Designing a minibinder against an SMI1/KNR4 family protein

The binder covers a broad surface on an SMI1/KNR4 family protein from Arachnia propionica. A short strand runs through this surface, with a helix on one side and several loops on the other, and its hydrophobic side chains lie among many acidic ones.

Target sequence: MEPEEFHDRIWEILDPVDEEAFEPIAAEGASDEAVRDLEELVGGTLPRWLVGLCQSTNGLLITAREEVWPSGKAFDIAPAWTFWRGLVVLGIEHESLPEWATIAQAWHRLQEAGVQDVLPLLRIEGDGECVWGLRIRDGRVTEDLVEVVDDEVTPIEGTFLDLYELQIKELVARQREMADLLAKRERPRRAY

Starting binder, 64 residues: MSPEERRELVRLAFDYAEYLRNRAQGRLSPAEIDAVDNNPALQAKVAEARETAREVYREQRERR

Backbone model:
């Protein structure tokens, strides 16, 4: 897929997400030098669509607003998933992008865990154990999608865009479930 | 607004989202929470950061 078409698809999938419920945050596009530094770090040439994305929409966080997902109330009402309030598309080093949202930092964590040859790209905000990425083979970042949980690497069917769209839909569904739980807690109950 | 200030504000918007996550997960002491939540100058800066991040988002949306 051409870089501009891929970039358009990322935003098309995001278009129906309610901005009153979710805050999207993106950093400024990475330089050509930052791209080359990442390729050298991971030992693989990045796909053109990924470079195109990160040079335009670099490090995309989609996170539920406190107004619809209050962290204190959510913790009191709902189970462990109450921390999964957002989705992070990891970015390339830039002054406007904190290290925790970079591919490079996530890659270093994978090396520390003994997971090699995976370029991390996507994770749930608040989930510290799971990341999705692409296999690196023969000096190239491939389109082979994987899920990494701790040190276990599992192949995933479909494209990165398929996964991104699924995770956006799942995020919206979790927010709706949260809204329902909050509404039930606030409903009057009969005393007796 | 200078380009440097804009980049710092966008970074702050990310950092505030991380703060909220850490607070929700119980990783912050009451003193750390108070230092952020009851700091009017910081909260004003965060509001500015979030508005700036919204402007960057709209610009990215409109580039196509």
């Amino acid at each position: 897929m051409e870089p501009e078409e891929f970039h358009d698809r990322i935003w098309e999938i995001l278009d129906p997400v309610d901005e009153e419920a979710f805050e999207p945050i993106a950093a400024e596009g990475a330089s050509d030098e930052a791209v080359r530094d990442l390729e050298e770090l991971v030992g693989g040439t990045l796909p053109r669509w990924l470079v195109g994305l990160c040079q335009s929409t670099n490090g995309l966080l989609i996170t539920a607003r406190e107004e619809v997902w209050p962290s204190g109330k959510a913790f009191d009402i709902a189970p462990a998933w109450t921390f999964w309030r957002g989705l992070v598309v990891l970015g390339i080093e830039h002054e406007s992008l904190p290290e925790w949202a970079t591919i490079a930092q996530a890659w270093h964590r994978l090396q520390e865990a003994g997971v090699q040859d995976v370029l991390p790209l996507l994770r749930i905000e608040g989930d510290g154990e799971c990341v999705w990425g692409l296999r690196i083979r023969d000096g190239r970042v491939t389109e082979d999608l994987v899920e990494v949980v701790d040190d276990e690497v599992t192949p995933i069917e479909g494209t990165f865009l398929d996964l991104y769209e699924l995770q956006i839909k799942e995020l919206v569904a979790r927010q709706r479930e949260m809204a329902d739980l909050l509404a039930k807690r606030e409903r009057p109950r009969r005393a007796y | 607004m200078s380009p440097e200030e804009r980049r710092e504000l966008v970074r702050l918007a990310f950092d505030y989202a991380e703060y909220l996550r850490n607070r929700a997960q119980g990783r912050l002491s009451p003193a750390e929470i108070d230092a952020v939540d009851n700091n009017p100058a910081l909260q004003a800066k965060v509001a500015e950061a979030r508005e700036t991040a919204r402007e960057v988002y709209r610009e990215q949306r409109e580039r196509r």

The binder's first helix lies across the target's strand, around I25, and the loop from H94 to W100. Its third helix runs past the target's E23 toward W11, D15 and E19. Each variant is compared with the parent, meaning the best design so far. All structures and binding effects here are computed, not measured, and may be mistaken.

The first variant combines V10->W and R50->Y and is a much poorer predicted binder. In the parent, V10 on the first helix rests against the target's S96, and R50 on the third forms a salt bridge with the target's E23. The variant cannot be placed reliably on the target. Tryptophan may be too large for the valine's space, and tyrosine cannot replace the charge pairing, but the two effects cannot be separated.

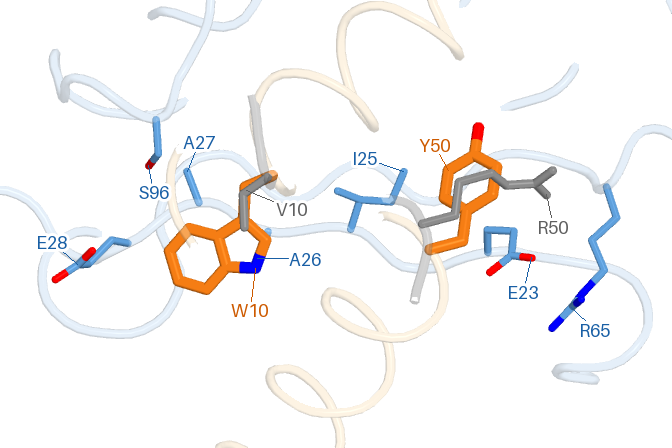
V10->W and R50->Y near target S96, E28, E23 and R65, with old side chains in gray, new ones in orange and target residues in blue. Only one of the repeated predictions is pictured each time, with dashes for its possible hydrogen bonds; a bond that most other predictions lack is treated as absent in the text.

With R7->H, the design is predicted to bind better. The arginine, on the first helix, touches the target's E28, H94 and S96 and forms a salt bridge with E95. Histidine gives up that bridge but lies against the same residues, while the binder's D15 gains a hydrogen bond to the target's W100. A compact ring may suit this loop better than a long, flexible chain. This variant becomes the parent.

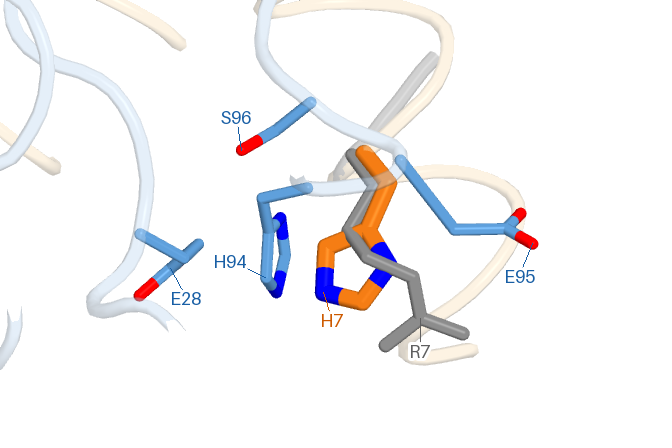
R7->H beside target E28, H94, E95 and S96.

For F14->D, the predicted effect is strongly negative. The phenylalanine extends from the first helix into a hydrophobic pocket lined by the target's I25, A26, A27, L61, L97, P98 and W100. With aspartate, no dependable binding arrangement emerges. The likely reason is that a short, charged side chain leaves the pocket unfilled and is costly to bury away from water. The parent keeps F14.

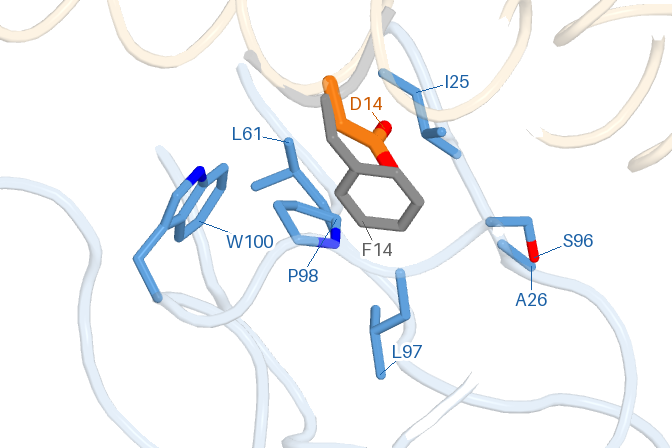
F14->D, with the variant laid onto the earlier design's pose, among target I25, L61, L97, P98 and W100.

The variant carrying R50->F and V56->I, both on the third helix, is expected to be a much weaker binder. Phenylalanine touches the target's E23 and I25 but loses the salt bridge to E23. Isoleucine meets the target's E28, which valine only grazes, and the binder's Q60 loses a hydrogen bond to the backbone of target A27. Both aromatic replacements of R50 fare badly, suggesting that its charge matters, although each comes with another change.

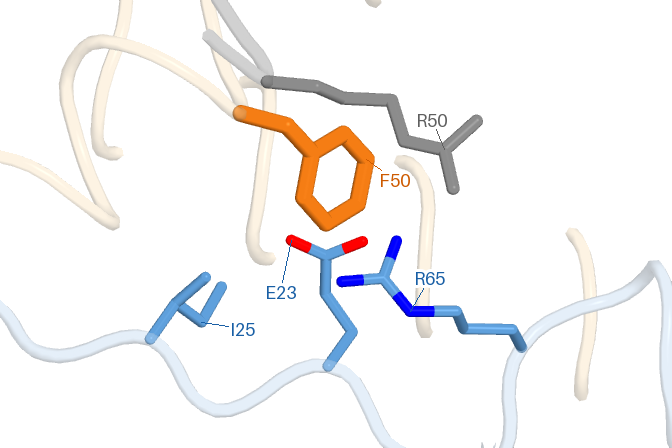
R50->F near target E23, I25 and R65.

Together, A24->E and Y57->K leave predicted binding about the same. Alanine, late in the first helix, touches the target's S71, whereas glutamate also reaches F83, hydrogen-bonds to W69 and pairs with R85. On the third helix, lysine stays against the target's W11 and P24, as tyrosine does, and forms a salt bridge with E19. Exposed charge pairs often gain little over contact with water, which may explain the tie. The parent stands.

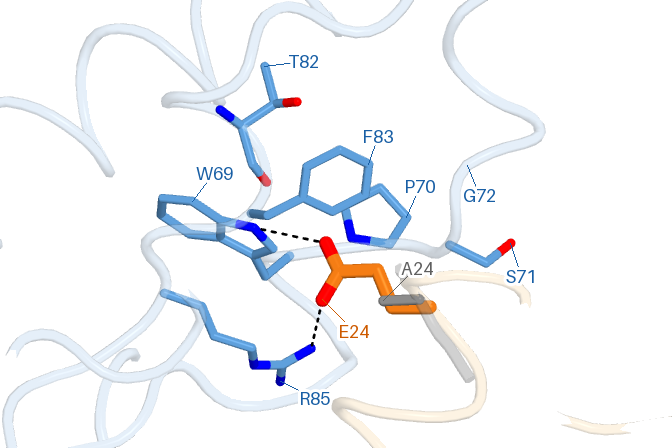
A24->E near target W69, S71, F83 and R85.

F14->L is predicted to be harmless, with no clear gain to carry forward. Leucine still meets the target's I25, L61 and P98, though it loses touch with other parts of the pocket, including L97 and W100. Set beside the aspartate result, this suggests that the pocket needs a sizeable hydrophobic group, which need not be aromatic.

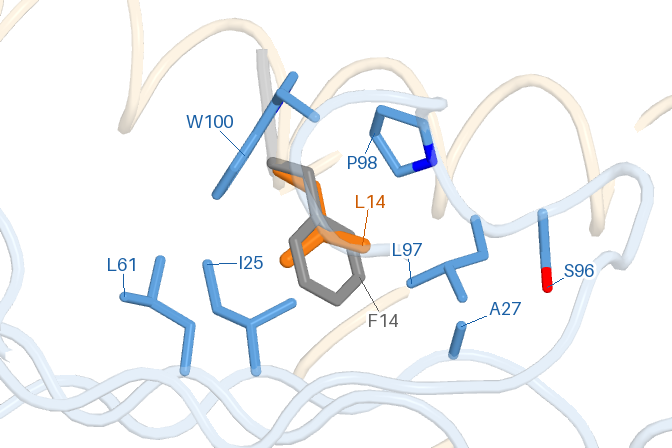
F14->L among target I25, L61, P98 and W100.

Pairing R6->E with R11->F on the first helix gives a poorer predicted binder. At position 6, a salt bridge with the target's E28 becomes a meeting of negative charges. At position 11, arginine donates hydrogen bonds to the backbone of target E95 and L97. The phenylalanine side chain cannot do so, although it lies along S96, L97 and P98 and its own backbone bonds to S96. Either change could be responsible, and neither is kept.

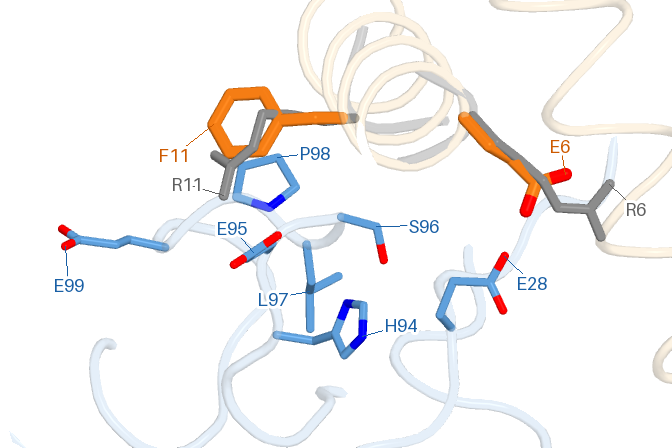
R6->E and R11->F near target E28 and the loop from H94 to E99.

The predicted effect of R64->Q is neutral. This arginine ends the binder chain, where it touches the target's W11 and forms a salt bridge with the target's D15. Glutamine makes no lasting contact, so those interactions seem dispensable, perhaps because a chain end is mobile and exposed. The parent is unchanged.

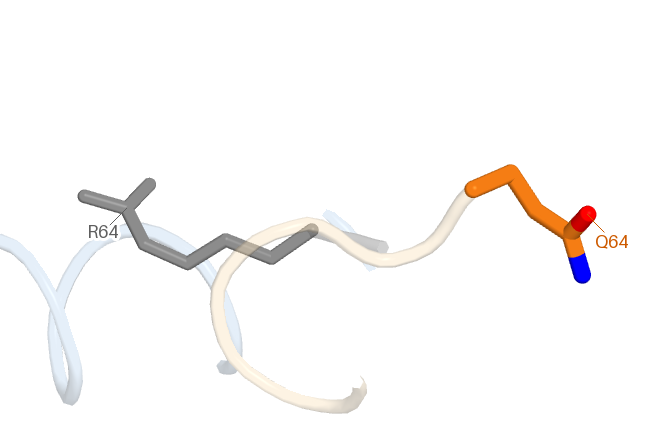
R64->Q, with the old binder laid onto the new pose and no target residue close enough to draw.

A24->L is expected to bind about as well as the parent. Leucine extends beyond the alanine's contact with target S71 to reach W69, F83 and R85. The added contact brings no evident benefit, so A24 stays. With small, acidic and hydrophobic residues all accommodated, this looks like a permissive edge of the interface.

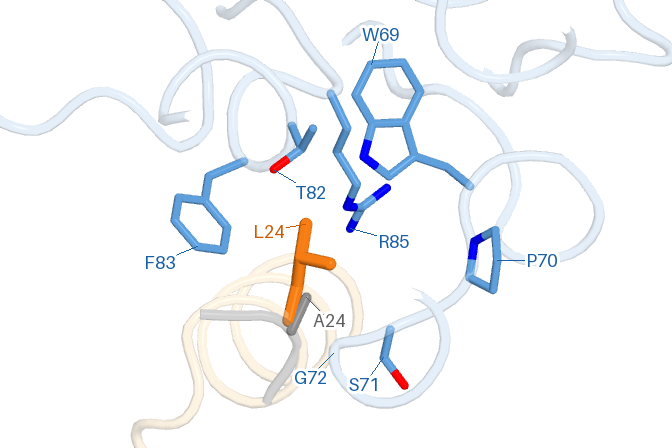
A24->L beside target W69, S71, F83 and R85.

The combination of E18->R and Y57->F is a better predicted binder. At position 18 on the first helix, arginine keeps the glutamate's contact with the target's W100 and adds a salt bridge to E125, despite the nearby positive charge of target R123. At position 57, removing the hydroxyl leaves the ring against the target's W11 and P24, now touching L14 in place of E19. Better charge matching and a more hydrophobic fit are both plausible causes, and neither is tested alone. Both changes join R7->H in the new parent.

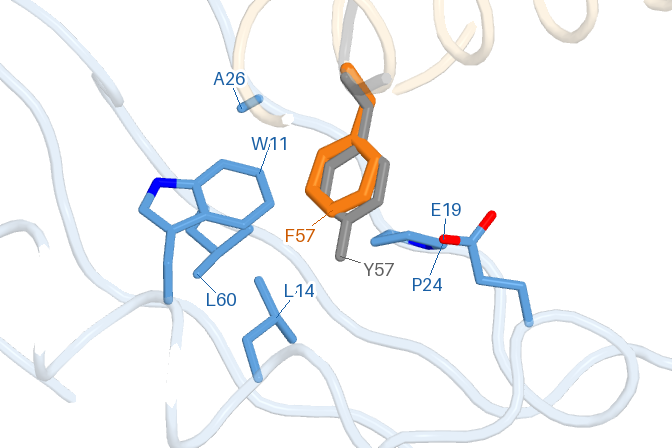
Y57->F among target W11, L14, E19 and P24.

R11->K makes little difference to predicted binding and is not adopted. Like arginine, lysine hydrogen-bonds to the backbone of target E95 and touches P98, though it loses contact with S96 and L97. Its amine appears to be an adequate substitute as a donor to this loop.

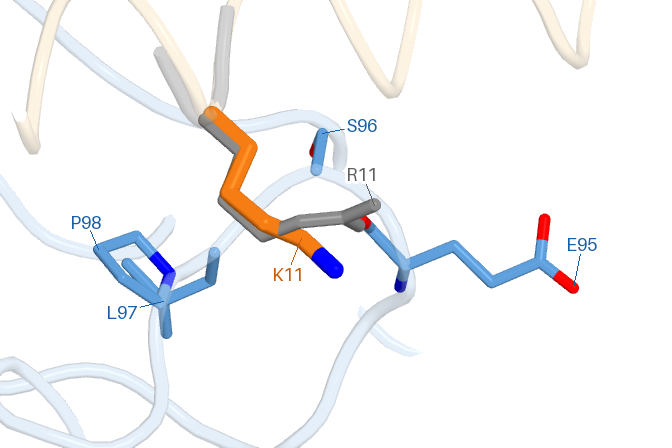
R11->K beside target E95, S96, L97 and P98.

The change R61->Y is predicted to be harmful. Near the end of the third helix, the arginine lies against the target's W11 and forms salt bridges with the target's D15 and E19. Tyrosine preserves the W11 contact but loses the bridges, and new contacts elsewhere do not compensate. This single change points to a need for positive charge beside those acids, and the parent keeps R61.

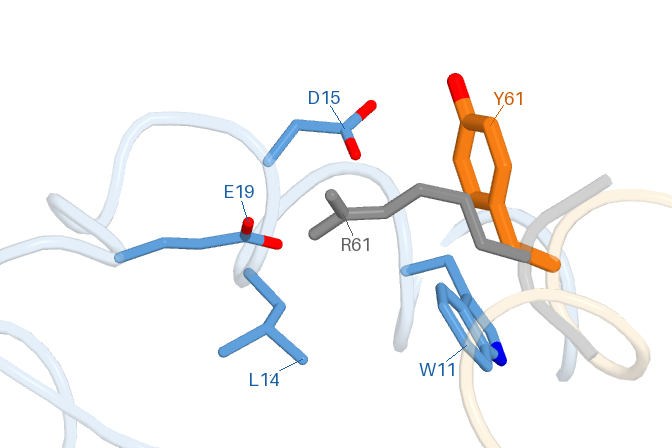
R61->Y near target W11, L14, D15 and E19.

Making R11->K and R61->K together is predicted to be harmless, though no improvement. The binder's K11 retains the bond to the backbone of target E95. K61 reproduces the arginine's contact with target W11 and its salt bridges to D15 and E19. The contrast with tyrosine supports the idea that charge matters more than exact shape at position 61. The parent remains.

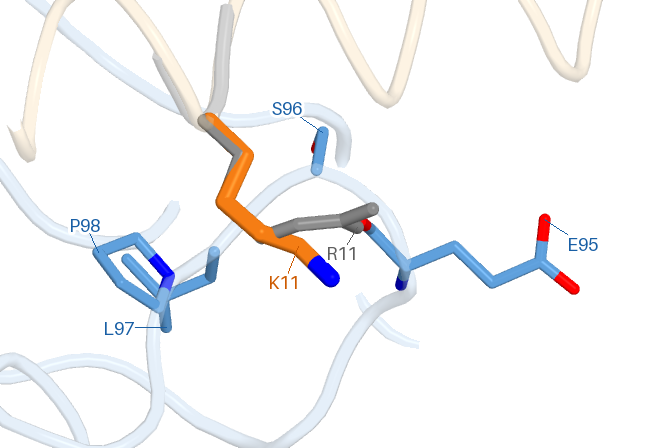
R11->K alongside target E95, L97 and P98.

With R64->A, the design is expected to be neither a stronger nor a weaker binder. In the current parent, this terminal arginine only touches the target's W11, and alanine does so too. As with glutamine, replacing the side chain seems to cost nothing, but offers no reason to switch.

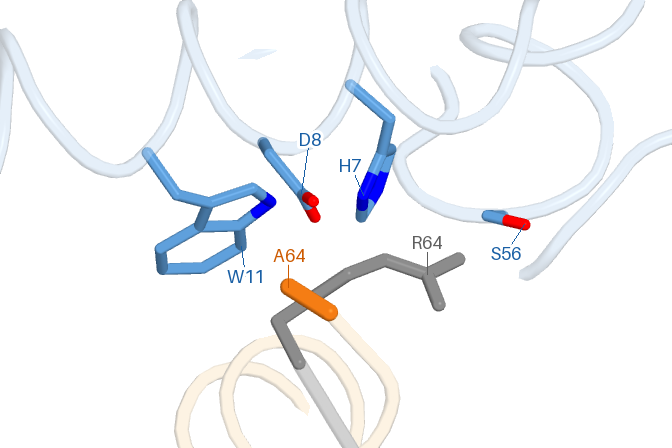
R64->A near target H7, D8, W11 and S56.

A variant with R11->K and L20->R is predicted to bind much as the parent does. Lysine again holds the backbone of target E95. On the first helix, L20 scarcely reaches the target's E66, while arginine forms salt bridges with target E23 and E66 and a hydrogen bond to T63. However, the binder's R23 loses its own bridge to E66, so the new arginine may partly be taking over an existing role. Neither change is carried forward.

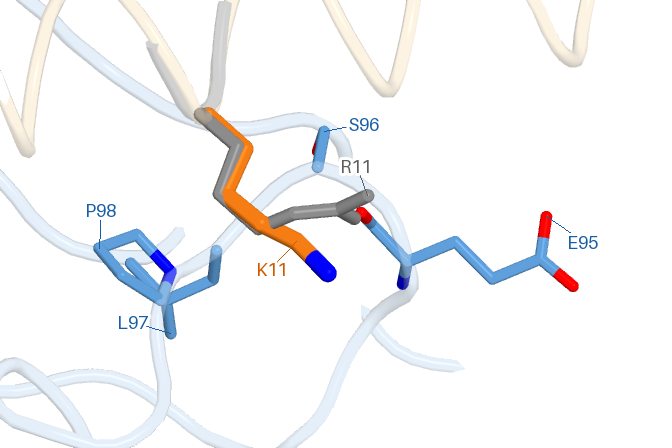
R11->K next to target E95, S96, L97 and P98.

For R23->T, the predicted effect is negligible. This first-helix position exchanges a salt bridge with the target's E66 for a contact with S71. Unlike the charge at position 61, this one appears optional, possibly because it sits at the exposed rim. The parent stays as it is.

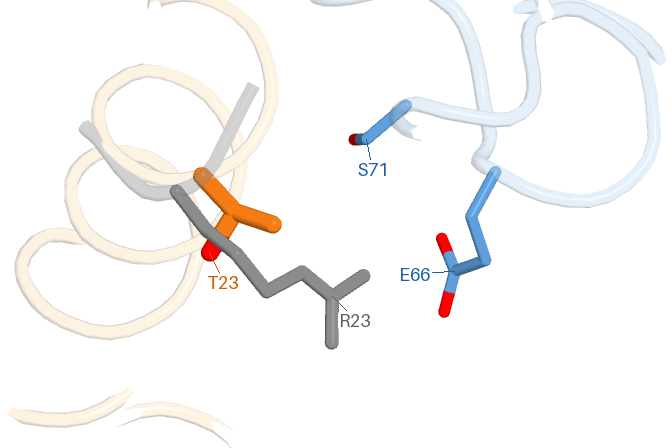
R23->T near target E66 and S71.

Combining F14->M with A17->R yields a far poorer predicted binder. Methionine occupies much of the phenylalanine's pocket but loses the target's W100 and A101. One turn along the helix, A17 only brushes the target's L61, whereas arginine reaches I25, hydrogen-bonds to T63 and forms a salt bridge with E23. Meanwhile, the binder's R18 and R23 lose their bridges to target E125 and E66. Since leucine at position 14 also loses W100 without a predicted penalty, crowding by the new arginine is a reasonable suspect, though methionine cannot be cleared.

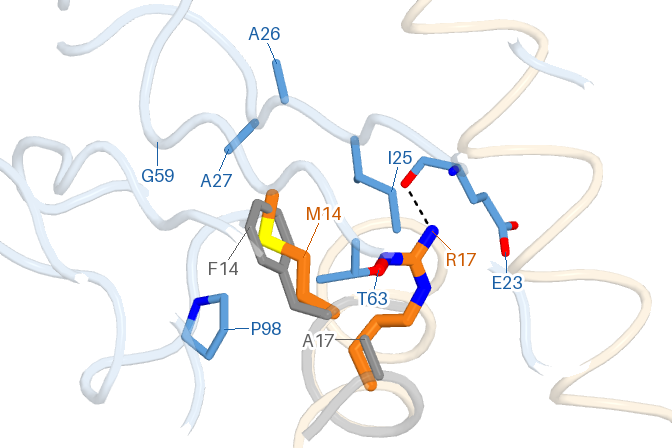
F14->M and A17->R near target E23, I25, T63 and P98.

The best design overall carries R7->H, E18->R and Y57->F. It is predicted to bind better than the starting design, and its interface is modelled with confidence.

Final binder: MSPEERHELVRLAFDYARYLRNRAQGRLSPAEIDAVDNNPALQAKVAEARETAREVFREQRERR

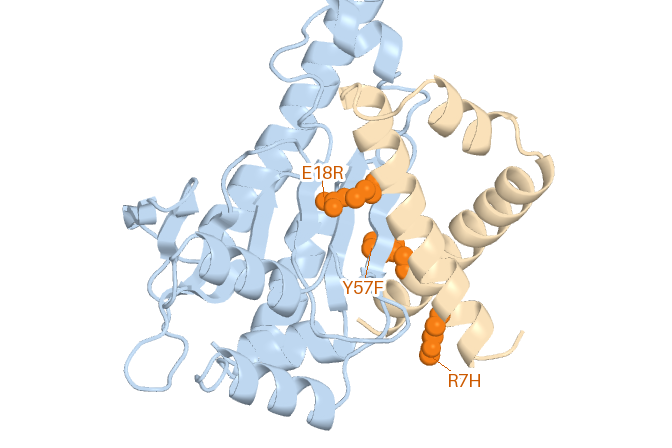
The final complex, with the target in pale blue, the binder in pale orange and side chains that differ from the start as orange spheres.

The predictions favor a hydrophobic anchor surrounded by well-placed positive charges. Binder position 14 needs a side chain such as phenylalanine or leucine for the pocket formed by target I25, L61 and P98. Position 61 needs arginine or lysine facing target D15 and E19. Histidine is preferred to arginine at position 7, beside the target's H94 to S96, and either arginine or lysine serves at position 11. Arginine at 18, near target E125, and phenylalanine at 57, against target W11 and L14, are favored as a pair.

The predictions argue against aspartate in the pocket and tyrosine at position 61. Less certainly, because the evidence comes from paired changes, they favor keeping R6 opposite target E28, R50 opposite target E23, and small residues at 10 and 17. Binder positions 20, 23, 24 and 64 tolerate the replacements tried, and extra contacts there bring no predicted gain.